User: A phenylalanine ringed by the binder's methionines marks this site on the ribonuclease P protein component from Bacteria candidate phyla.

The target sequence is: MLKKVNRLTSKFEFNITRKYGIKHVGSFVTVYSLKPTNYIGSVKVGVVVSNRVYPKAAKRNYFKRVLRENIRNAIKEIDENKVKNLWIVVQARQEIIGRTYEEISADIIKILQKIFIAN

The starting 78-residue minibinder is: QARRDVRELQRLFANNDGDEDAVMDAMMRFLDELERSGKASESHLRRIAQLFADIMVAYFEGNEDALRKALKKLEKAL

A model of the two together, with the target as the first chain:
Amino acid sequence: MLKKVNRLTSKFEFNITRKYGIKHVGSFVTVYSLKPTNYIGSVKVGVVVSNRVYPKAAKRNYFKRVLRENIRNAIKEIDENKVKNLWIVVQARQEIIGRTYEEISADIIKILQKIFIAN
Amino acid sequence: QARRDVRELQRLFANNDGDEDAVMDAMMRFLDELERSGKASESHLRRIAQLFADIMVAYFEGNEDALRKALKKLEKAL
């Protein structure tokens, strides 16, 4: 079975990462990252798709699943052993509408590489 | 004042007996109040947020030594 990206599991983890994490703005996504120094483990990922991107909840939930899969594959492209020990929130920008999987993947990879190198 | 707030968090851990939501809510309120005060830089707020995250990781893992160390680091950072 394919490995899945660990999810942010609590409202606290999600909120503290989004509000106080380092903000990285891409072409199609914004990524907030927080690096708790005592956290040892796979990356935890939260996803935000607002109703301005997809007004219908069913569409938002479907796109959240697609976006999570895209993020998981992007982490594998970089080397998932190097993208660890951090919490991230990936927020879809309105510019994501109509973009291909590959365009979104390239944007995410570029941001993740920046986060990894910045340390 | 900041040291009093750290002691309050310690009491919440001791008194709530596993009510993690109450502790995490208090942490978020503390950060909101500190931010509104205008006295802390963005990087200082992020440092405190990192320490709050470290505290909760240590707490959920049941690592009392890591929890004690993270709380001490928080006190010094405030």
């Amino acid at each position: 079975m394919l490995k899945k990206v660990n999810r942010l599991t609590s409202k606290f983890e999600f909120n503290i990462t989004r509000k106080y994490g380092i903000k990285h703005v891409g072409s199609f996504v914004t990524v907030y990252s927080l690096k708790p120094t005592n956290y040892i483990g796979s990356v935890k990922v939260g996803v935000v798709v607002s109703n301005r991107v997809y007004p219908k909840a069913a569409k938002r939930n479907y796109f959240k699943r697609v976006l999570r899969e895209n993020i998981r594959n992007a982490i594998k492209e970089i080397d998932e052993n190097k993208v660890k020990n951090l919490w991230i929130v990936v927020q879809a920008r309105q510019e994501i509408i109509g973009r291909t999987y590959e365009e979104i993947s390239a944007d995410i990879i570029k941001i993740l590489q920046k986060i990894f190198i910045a340390n | 004042q900041a040291r009093r707030d750290v002691r309050e968090l310690q009491r919440l851990f001791a008194n709530n007996d596993g009510d993690e939501d109450a502790v995490m809510d208090a942490m978020m309120r503390f950060l909101d109040e500190l931010e509104r005060s205008g006295k802390a830089s963005e990087s200082h707020l992020r440092r405190i947020a990192q320490l709050f995250a470290d505290i909760m990781v240590a707490y959920f893992e049941g690592n009392e030594d890591a929890l004690r160390k993270a709380l001490k680091k928080l006190e010094k950072a405030l």

How do they meet?

Advisor: The binder's second and third helices cover the target's helical Phe12, Ile16, Lys19 and Tyr20, reaching across to Trp87 and the loop from Lys35 to Tyr39. Every structure and binding change here is computed from predicted interfaces, not measured.

User: What comes of editing the binder's phenylalanine 52 to glutamine, alanine 53 to valine and methionine 56 to alanine?

Advisor: The variant ranks far lower, with no reliable placement on the target. Originally Phe52 grazes the target's Phe12 and Ile16, Ala53 sits against Pro36 and Trp87, and Met56 covers Phe12. Lost hydrophobic cover or crowding could be responsible.

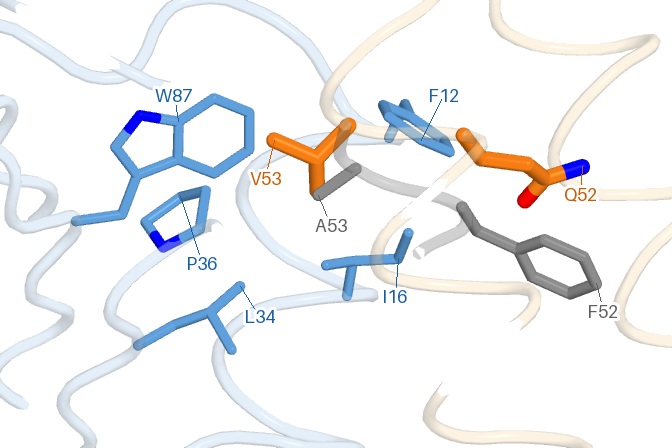
Alanine 53 to valine and phenylalanine 52 to glutamine near target Phe12, Pro36 and Trp87, with old side chains gray, new ones orange and target residues blue. Each close-up shows one of several predicted models, with close polar atoms joined by dashes; the description keeps to bonds found in a majority of the models.

User: And glutamate 35 to serine, leucine 45 to tyrosine and valine 57 to leucine?

Advisor: Predicted binding is greatly reduced, and the pose is uncertain. Serine cannot keep Glu35's salt bridge to the target's Lys19, while larger side chains may fit poorly where Leu45 meets Tyr20 and Val57 meets Tyr39 and Trp87.

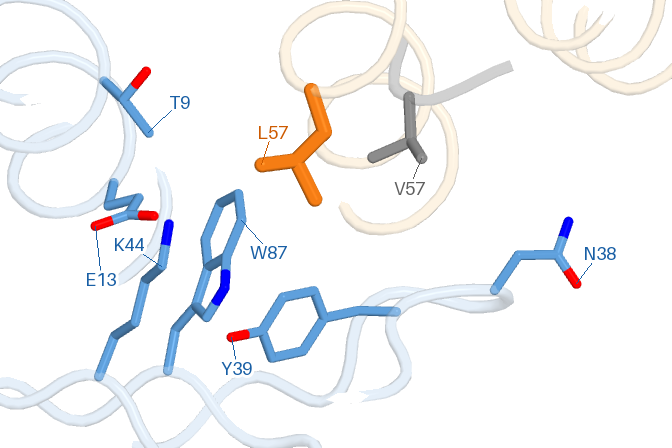
Valine 57 to leucine beside target Tyr39 and Trp87.

User: What about methionine 27 to serine alone?

Advisor: It ranks far lower, and no dependable complex emerges. Met27, on the binder's second helix, lies against the target's Phe12. Serine is probably too short and polar to cover that ring.

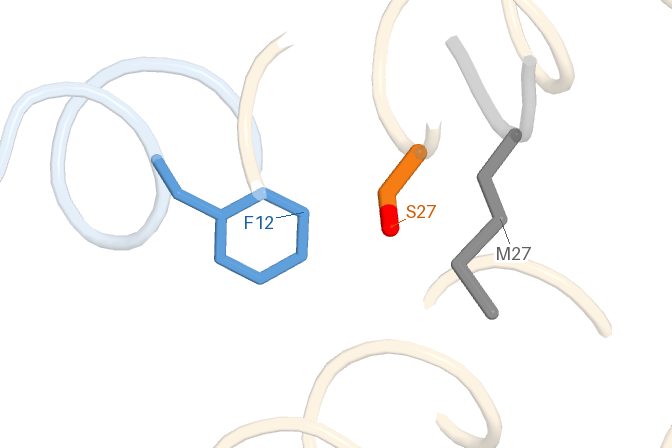
Methionine 27 to serine beside target Phe12.

User: Next door, methionine 28 to glutamate?

Advisor: Predicted binding is reduced, with no settled pose. Met28 contacts the target's Phe12 and Ile16, a greasy patch that may suit a charge less well in this design.

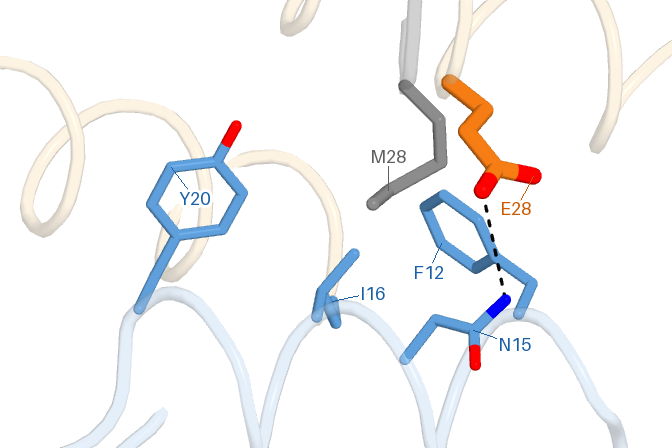
Methionine 28 to glutamate near target Phe12, Asn15 and Ile16.

User: Suppose it is methionine 28 to asparagine, with alanine 53 to glycine and lysine 73 to leucine?

Advisor: That ranks far lower and cannot be placed reliably. Lys73 has no lasting target contact, so the likelier costs are thinner cover on the target's Phe12 and Ile16 and loss of the methyl group facing Pro36 and Trp87.

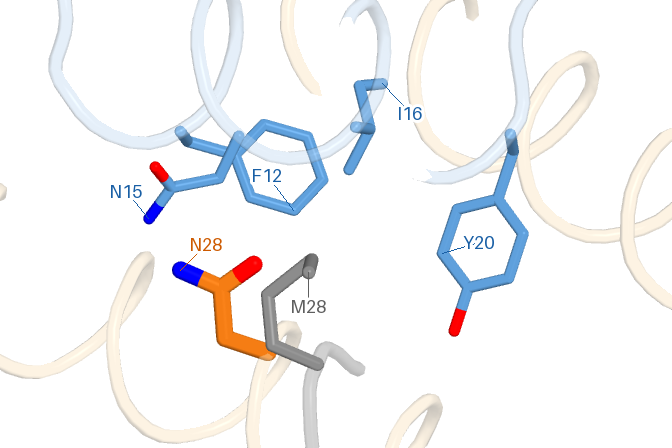
Methionine 28 to asparagine near target Phe12, Asn15 and Ile16.

User: How does alanine 66 to leucine fare, on the fourth helix?

Advisor: Predicted binding is greatly improved, making this the best design so far. Alanine only brushes the target's Asn38, whereas leucine rests against it. The extra reach plausibly supports the loop, even though the binder's Asp54 loses a hydrogen bond to Thr37.

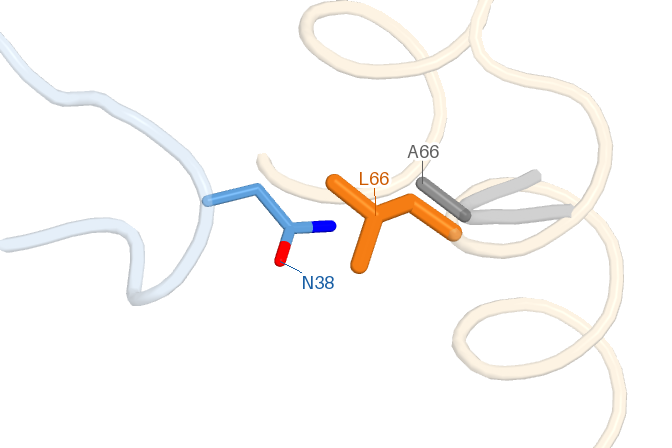
Alanine 66 to leucine beside target Asn38.

User: From there, arginine 46 to leucine, phenylalanine 52 to serine and leucine 66 to histidine?

Advisor: The variant ranks far lower, its position unresolved. Arg46 hydrogen-bonds to the backbone of the target's Tyr20 and lies against Ile22, and leucine's side chain cannot make that bond. Replacing Phe52, or Leu66 at the target's Asn38, may also contribute.

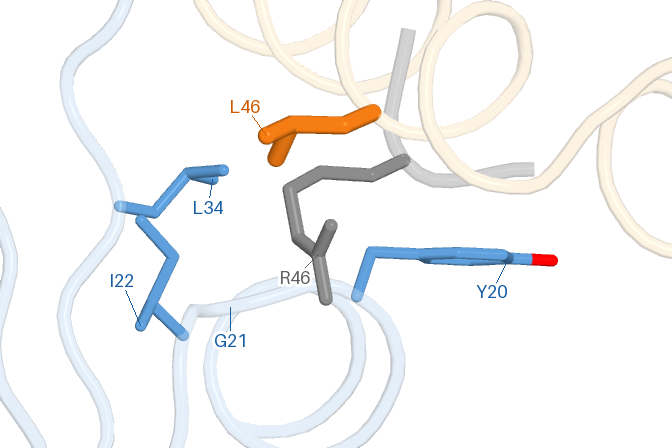
Arginine 46 to leucine near target Tyr20 and Ile22.

User: What about arginine 46 to leucine with phenylalanine 52 to methionine and alanine 70 to leucine?

Advisor: Predicted binding is sharply reduced, without a trustworthy pose. The arginine's bond to the target's Tyr20 is again forfeited. Phe52 and Ala70 only skim the target, though changing them could disturb the binder's own fold.

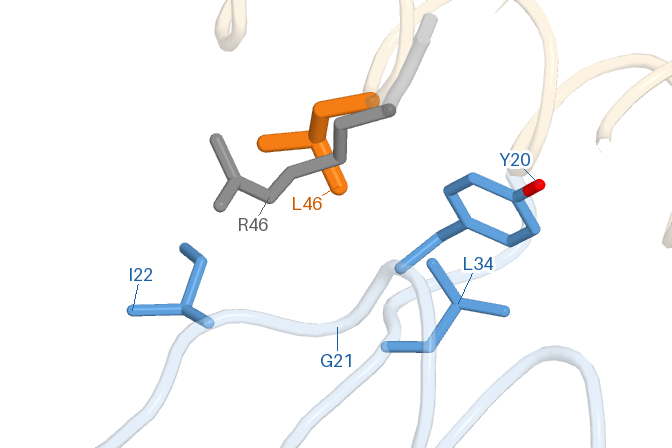
Arginine 46 to leucine near target Tyr20, Gly21 and Ile22.

User: And glutamate 35 to lysine, glutamine 50 to phenylalanine and glutamate 61 to threonine?

Advisor: This ranks far lower, with no clear docking. In the best design so far, Glu35 hydrogen-bonds to the target's Tyr20, Gln50 touches Leu34 and bonds to the Lys35 backbone, and Glu61 grazes Asn38. Phenylalanine offers no side-chain hydrogen bond, and the target's Lys19 might repel the new lysine.

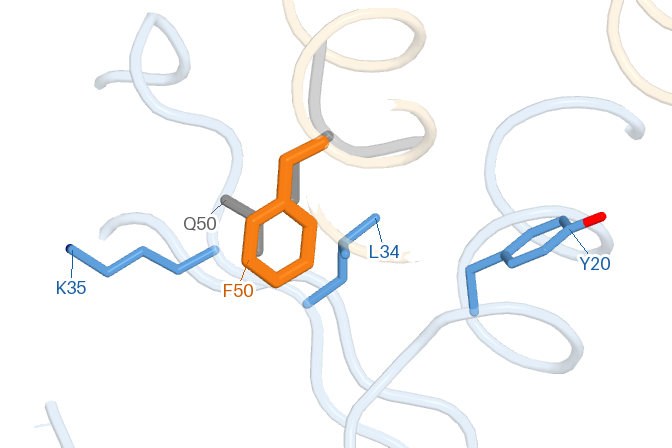
Glutamine 50 to phenylalanine near target Leu34 and Lys35.

User: How about arginine 46 to isoleucine, phenylalanine 52 to tryptophan and leucine 66 to phenylalanine?

Advisor: A large reduction in binding is predicted, and the arrangement is doubtful. Isoleucine cannot replace arginine's bond to the target's Tyr20, and bulkier rings near Phe12 and Asn38 may be hard to accommodate.

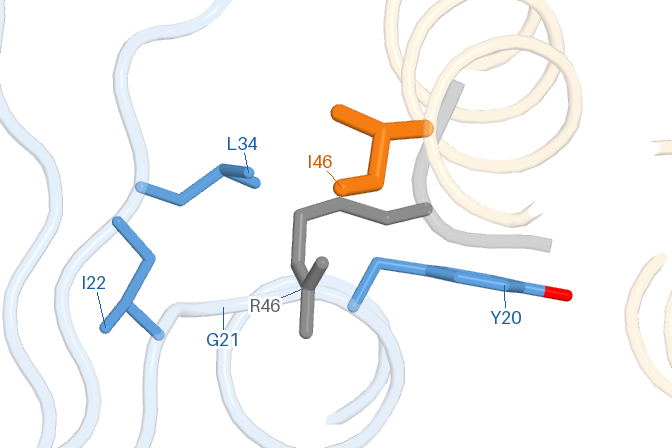
Arginine 46 to isoleucine near target Tyr20 and Ile22.

User: What of phenylalanine 52 to asparagine, alanine 53 to isoleucine and alanine 70 to valine?

Advisor: It ranks far lower and yields no credible pose. Isoleucine may crowd the target's Pro36 and Trp87, where alanine fits. The other two positions make only glancing contact, so any cost there could be within the binder.

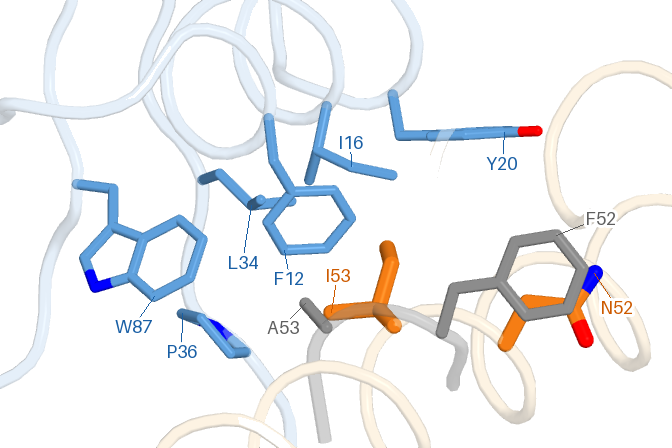
Alanine 53 to isoleucine and phenylalanine 52 to asparagine near target Phe12, Pro36 and Trp87.

User: And methionine 24 to asparagine, aspartate 25 to phenylalanine and arginine 46 to methionine?

Advisor: Predicted binding is much reduced, with placement uncertain. Met24 lies on the target's Phe12, while Asp25 makes no consistent contact. Arg46's backbone bond to Tyr20 is a recurring suspect, although that arginine is never replaced alone.

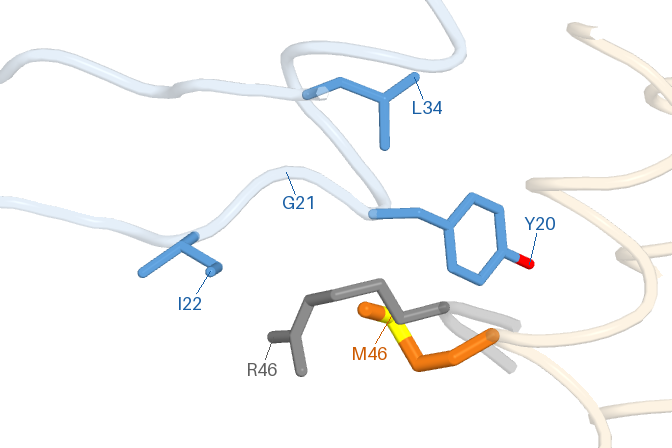
Arginine 46 to methionine near target Tyr20 and Ile22.

User: What happens with glutamate 42 to arginine, aspartate 54 to glycine and alanine 70 to asparagine?

Advisor: The variant ranks higher and becomes the best design so far. Where Glu42 has no steady contact, Arg42 bonds to the backbone of the target's Lys19 and leans on Tyr20. Gly54 gives up aspartate's hydrogen bonds to the loop, but Asn70, replacing a glancing alanine, bonds to Asn38 and the Thr37 backbone.

The binder's Gln50 and Leu51 also gain backbone bonds to Thr37, while Gln50's bond to Lys35, Leu31's to Tyr20 and Val57's contact with Asn38 disappear. Glycine may leave the loop room to resettle, but no edit can be credited alone.

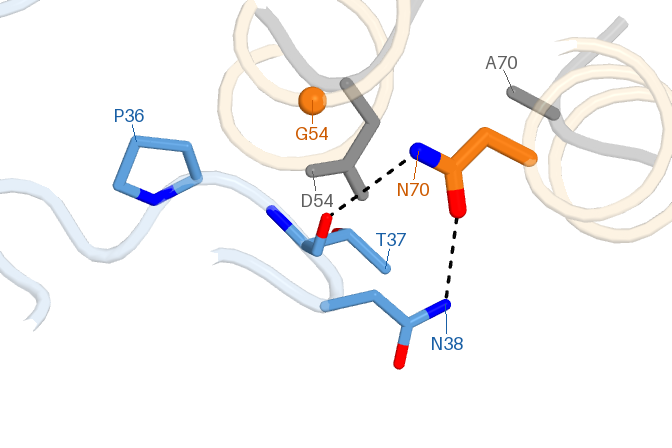
Aspartate 54 to glycine and alanine 70 to asparagine beside target Pro36, Thr37 and Asn38.

User: On that design, aspartate 25 to arginine?

Advisor: Predicted binding is essentially unchanged, so the edit is not kept. Neither side chain engages the target steadily, which probably explains why reversing the charge matters little.

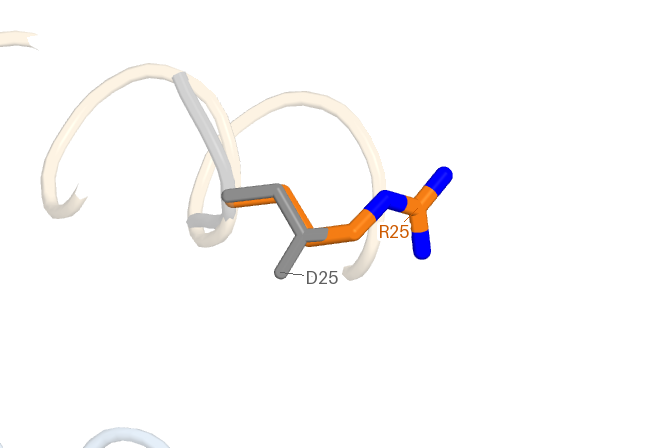
Aspartate 25 to arginine, with no target residue close enough to draw.

User: What about arginine 42 to glutamine, arginine 46 to glutamate and alanine 53 to valine?

Advisor: Together they rank far lower. Both arginines' bonds to the target backbone vanish, leaving Gln42 brushing Tyr20 and Glu46 resting on it. The binder's Glu35 and Leu45 also lose Tyr20, and Leu31 loses Ile16. Val53 adds contact with Phe12 and Ile16, and Gln50 gains bonds to the loop, but these apparently cannot offset the weaker hold around Tyr20.

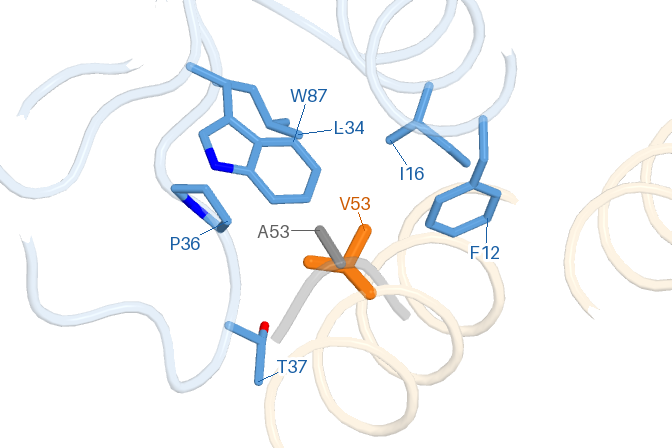
Alanine 53 to valine among target Phe12, Ile16, Pro36 and Trp87.

User: And methionine 24 to glutamate, glutamine 50 to glutamate and lysine 73 to methionine?

Advisor: The ranking is about level, and the edits are not carried forward. Glu24 still touches the target's Phe12. Glu50 keeps glutamine's contacts with Leu34 and Lys35, plus the Thr37 bonds, which use the binder's backbone. Met73 settles on Thr37, which lysine only grazes, without evident net gain.

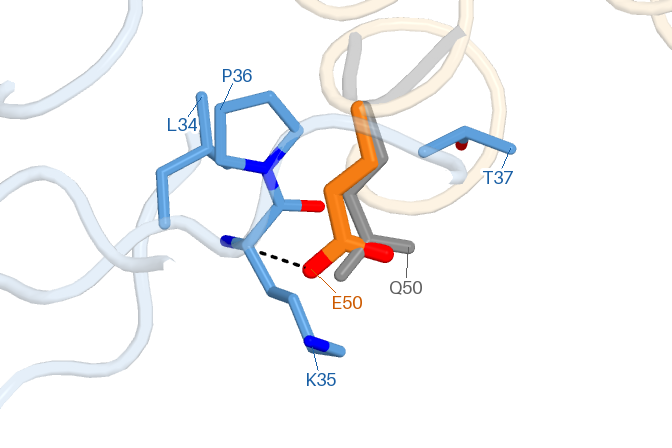
Glutamine 50 to glutamate near target Leu34, Lys35 and Thr37.

User: How does glutamate 61 to glutamine do?

Advisor: Binding is predicted to stay about the same, so glutamate remains. It merely brushes the target's Tyr39, and glutamine has no regular contact, suggesting a peripheral position.

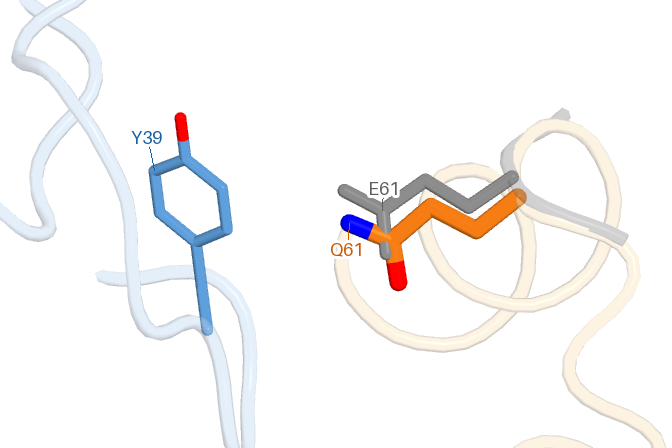
Glutamate 61 to glutamine near target Tyr39.

User: And methionine 28 to glutamate, isoleucine 48 to valine and lysine 73 to methionine?

Advisor: This ranks about the same and is not adopted. Glu28 keeps the target's Phe12 and hydrogen-bonds to Asn15, but loses Ile16, as do the binder's Leu31 and Ala49. Met73 again meets Thr37, and position 48 stays clear of the target. The new contacts may balance the losses. Since the same edit at 28 ranks lower alone in the starting design, its cost seems to depend on context.

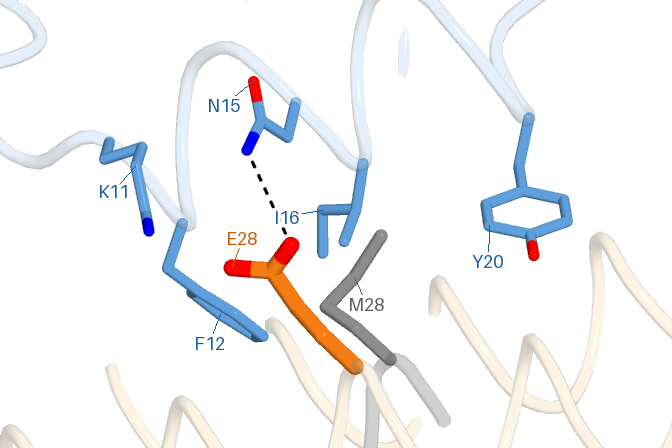
Methionine 28 to glutamate near target Phe12, Asn15 and Ile16.

User: Which design is best overall?

Advisor: The one carrying alanine 66 to leucine, glutamate 42 to arginine, aspartate 54 to glycine and alanine 70 to asparagine. It ranks far higher than the start, with a confidently predicted interface.

Its sequence is: QARRDVRELQRLFANNDGDEDAVMDAMMRFLDELERSGKASRSHLRRIAQLFAGIMVAYFEGNEDLLRKNLKKLEKAL

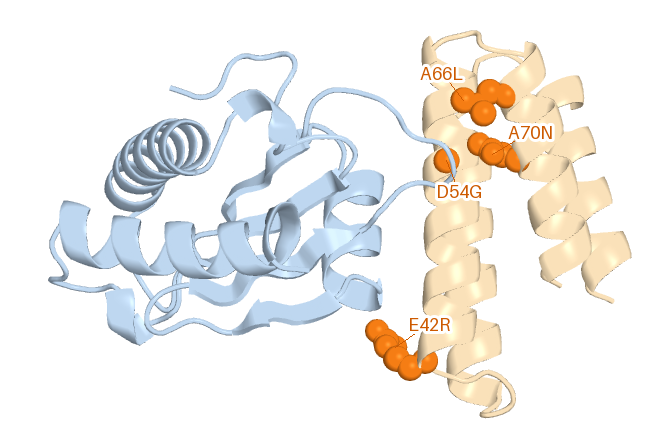
The whole final complex, with the target pale blue, the binder pale orange and side chains that differ from the start as orange spheres.

User: What does this target want from a binder?

Advisor: The predictions favor hydrophobic cover on the target's Phe12 and Ile16, from the binder's Met27 and its neighbors Met28, Leu31 and Met56. Around the target's Lys19 and Tyr20, they favor acids at binder positions 32 and 35, leucine at 45, and arginines at 42 and 46 that reach the backbone. Compact Ala53 and Val57 suit the surface at Trp87. Along the target's Thr37 and Asn38, leucine at 66 gives the clearest single gain, while Gly54 and Asn70 are favored as a set with Arg42.

Binder positions 25 and 61 tolerate the edits tried, as do 24 and 50 when given glutamate. The predictions argue against a small polar residue at 27 and, less firmly because those edits come in groups, against replacing Arg46, Phe52 or Ala53.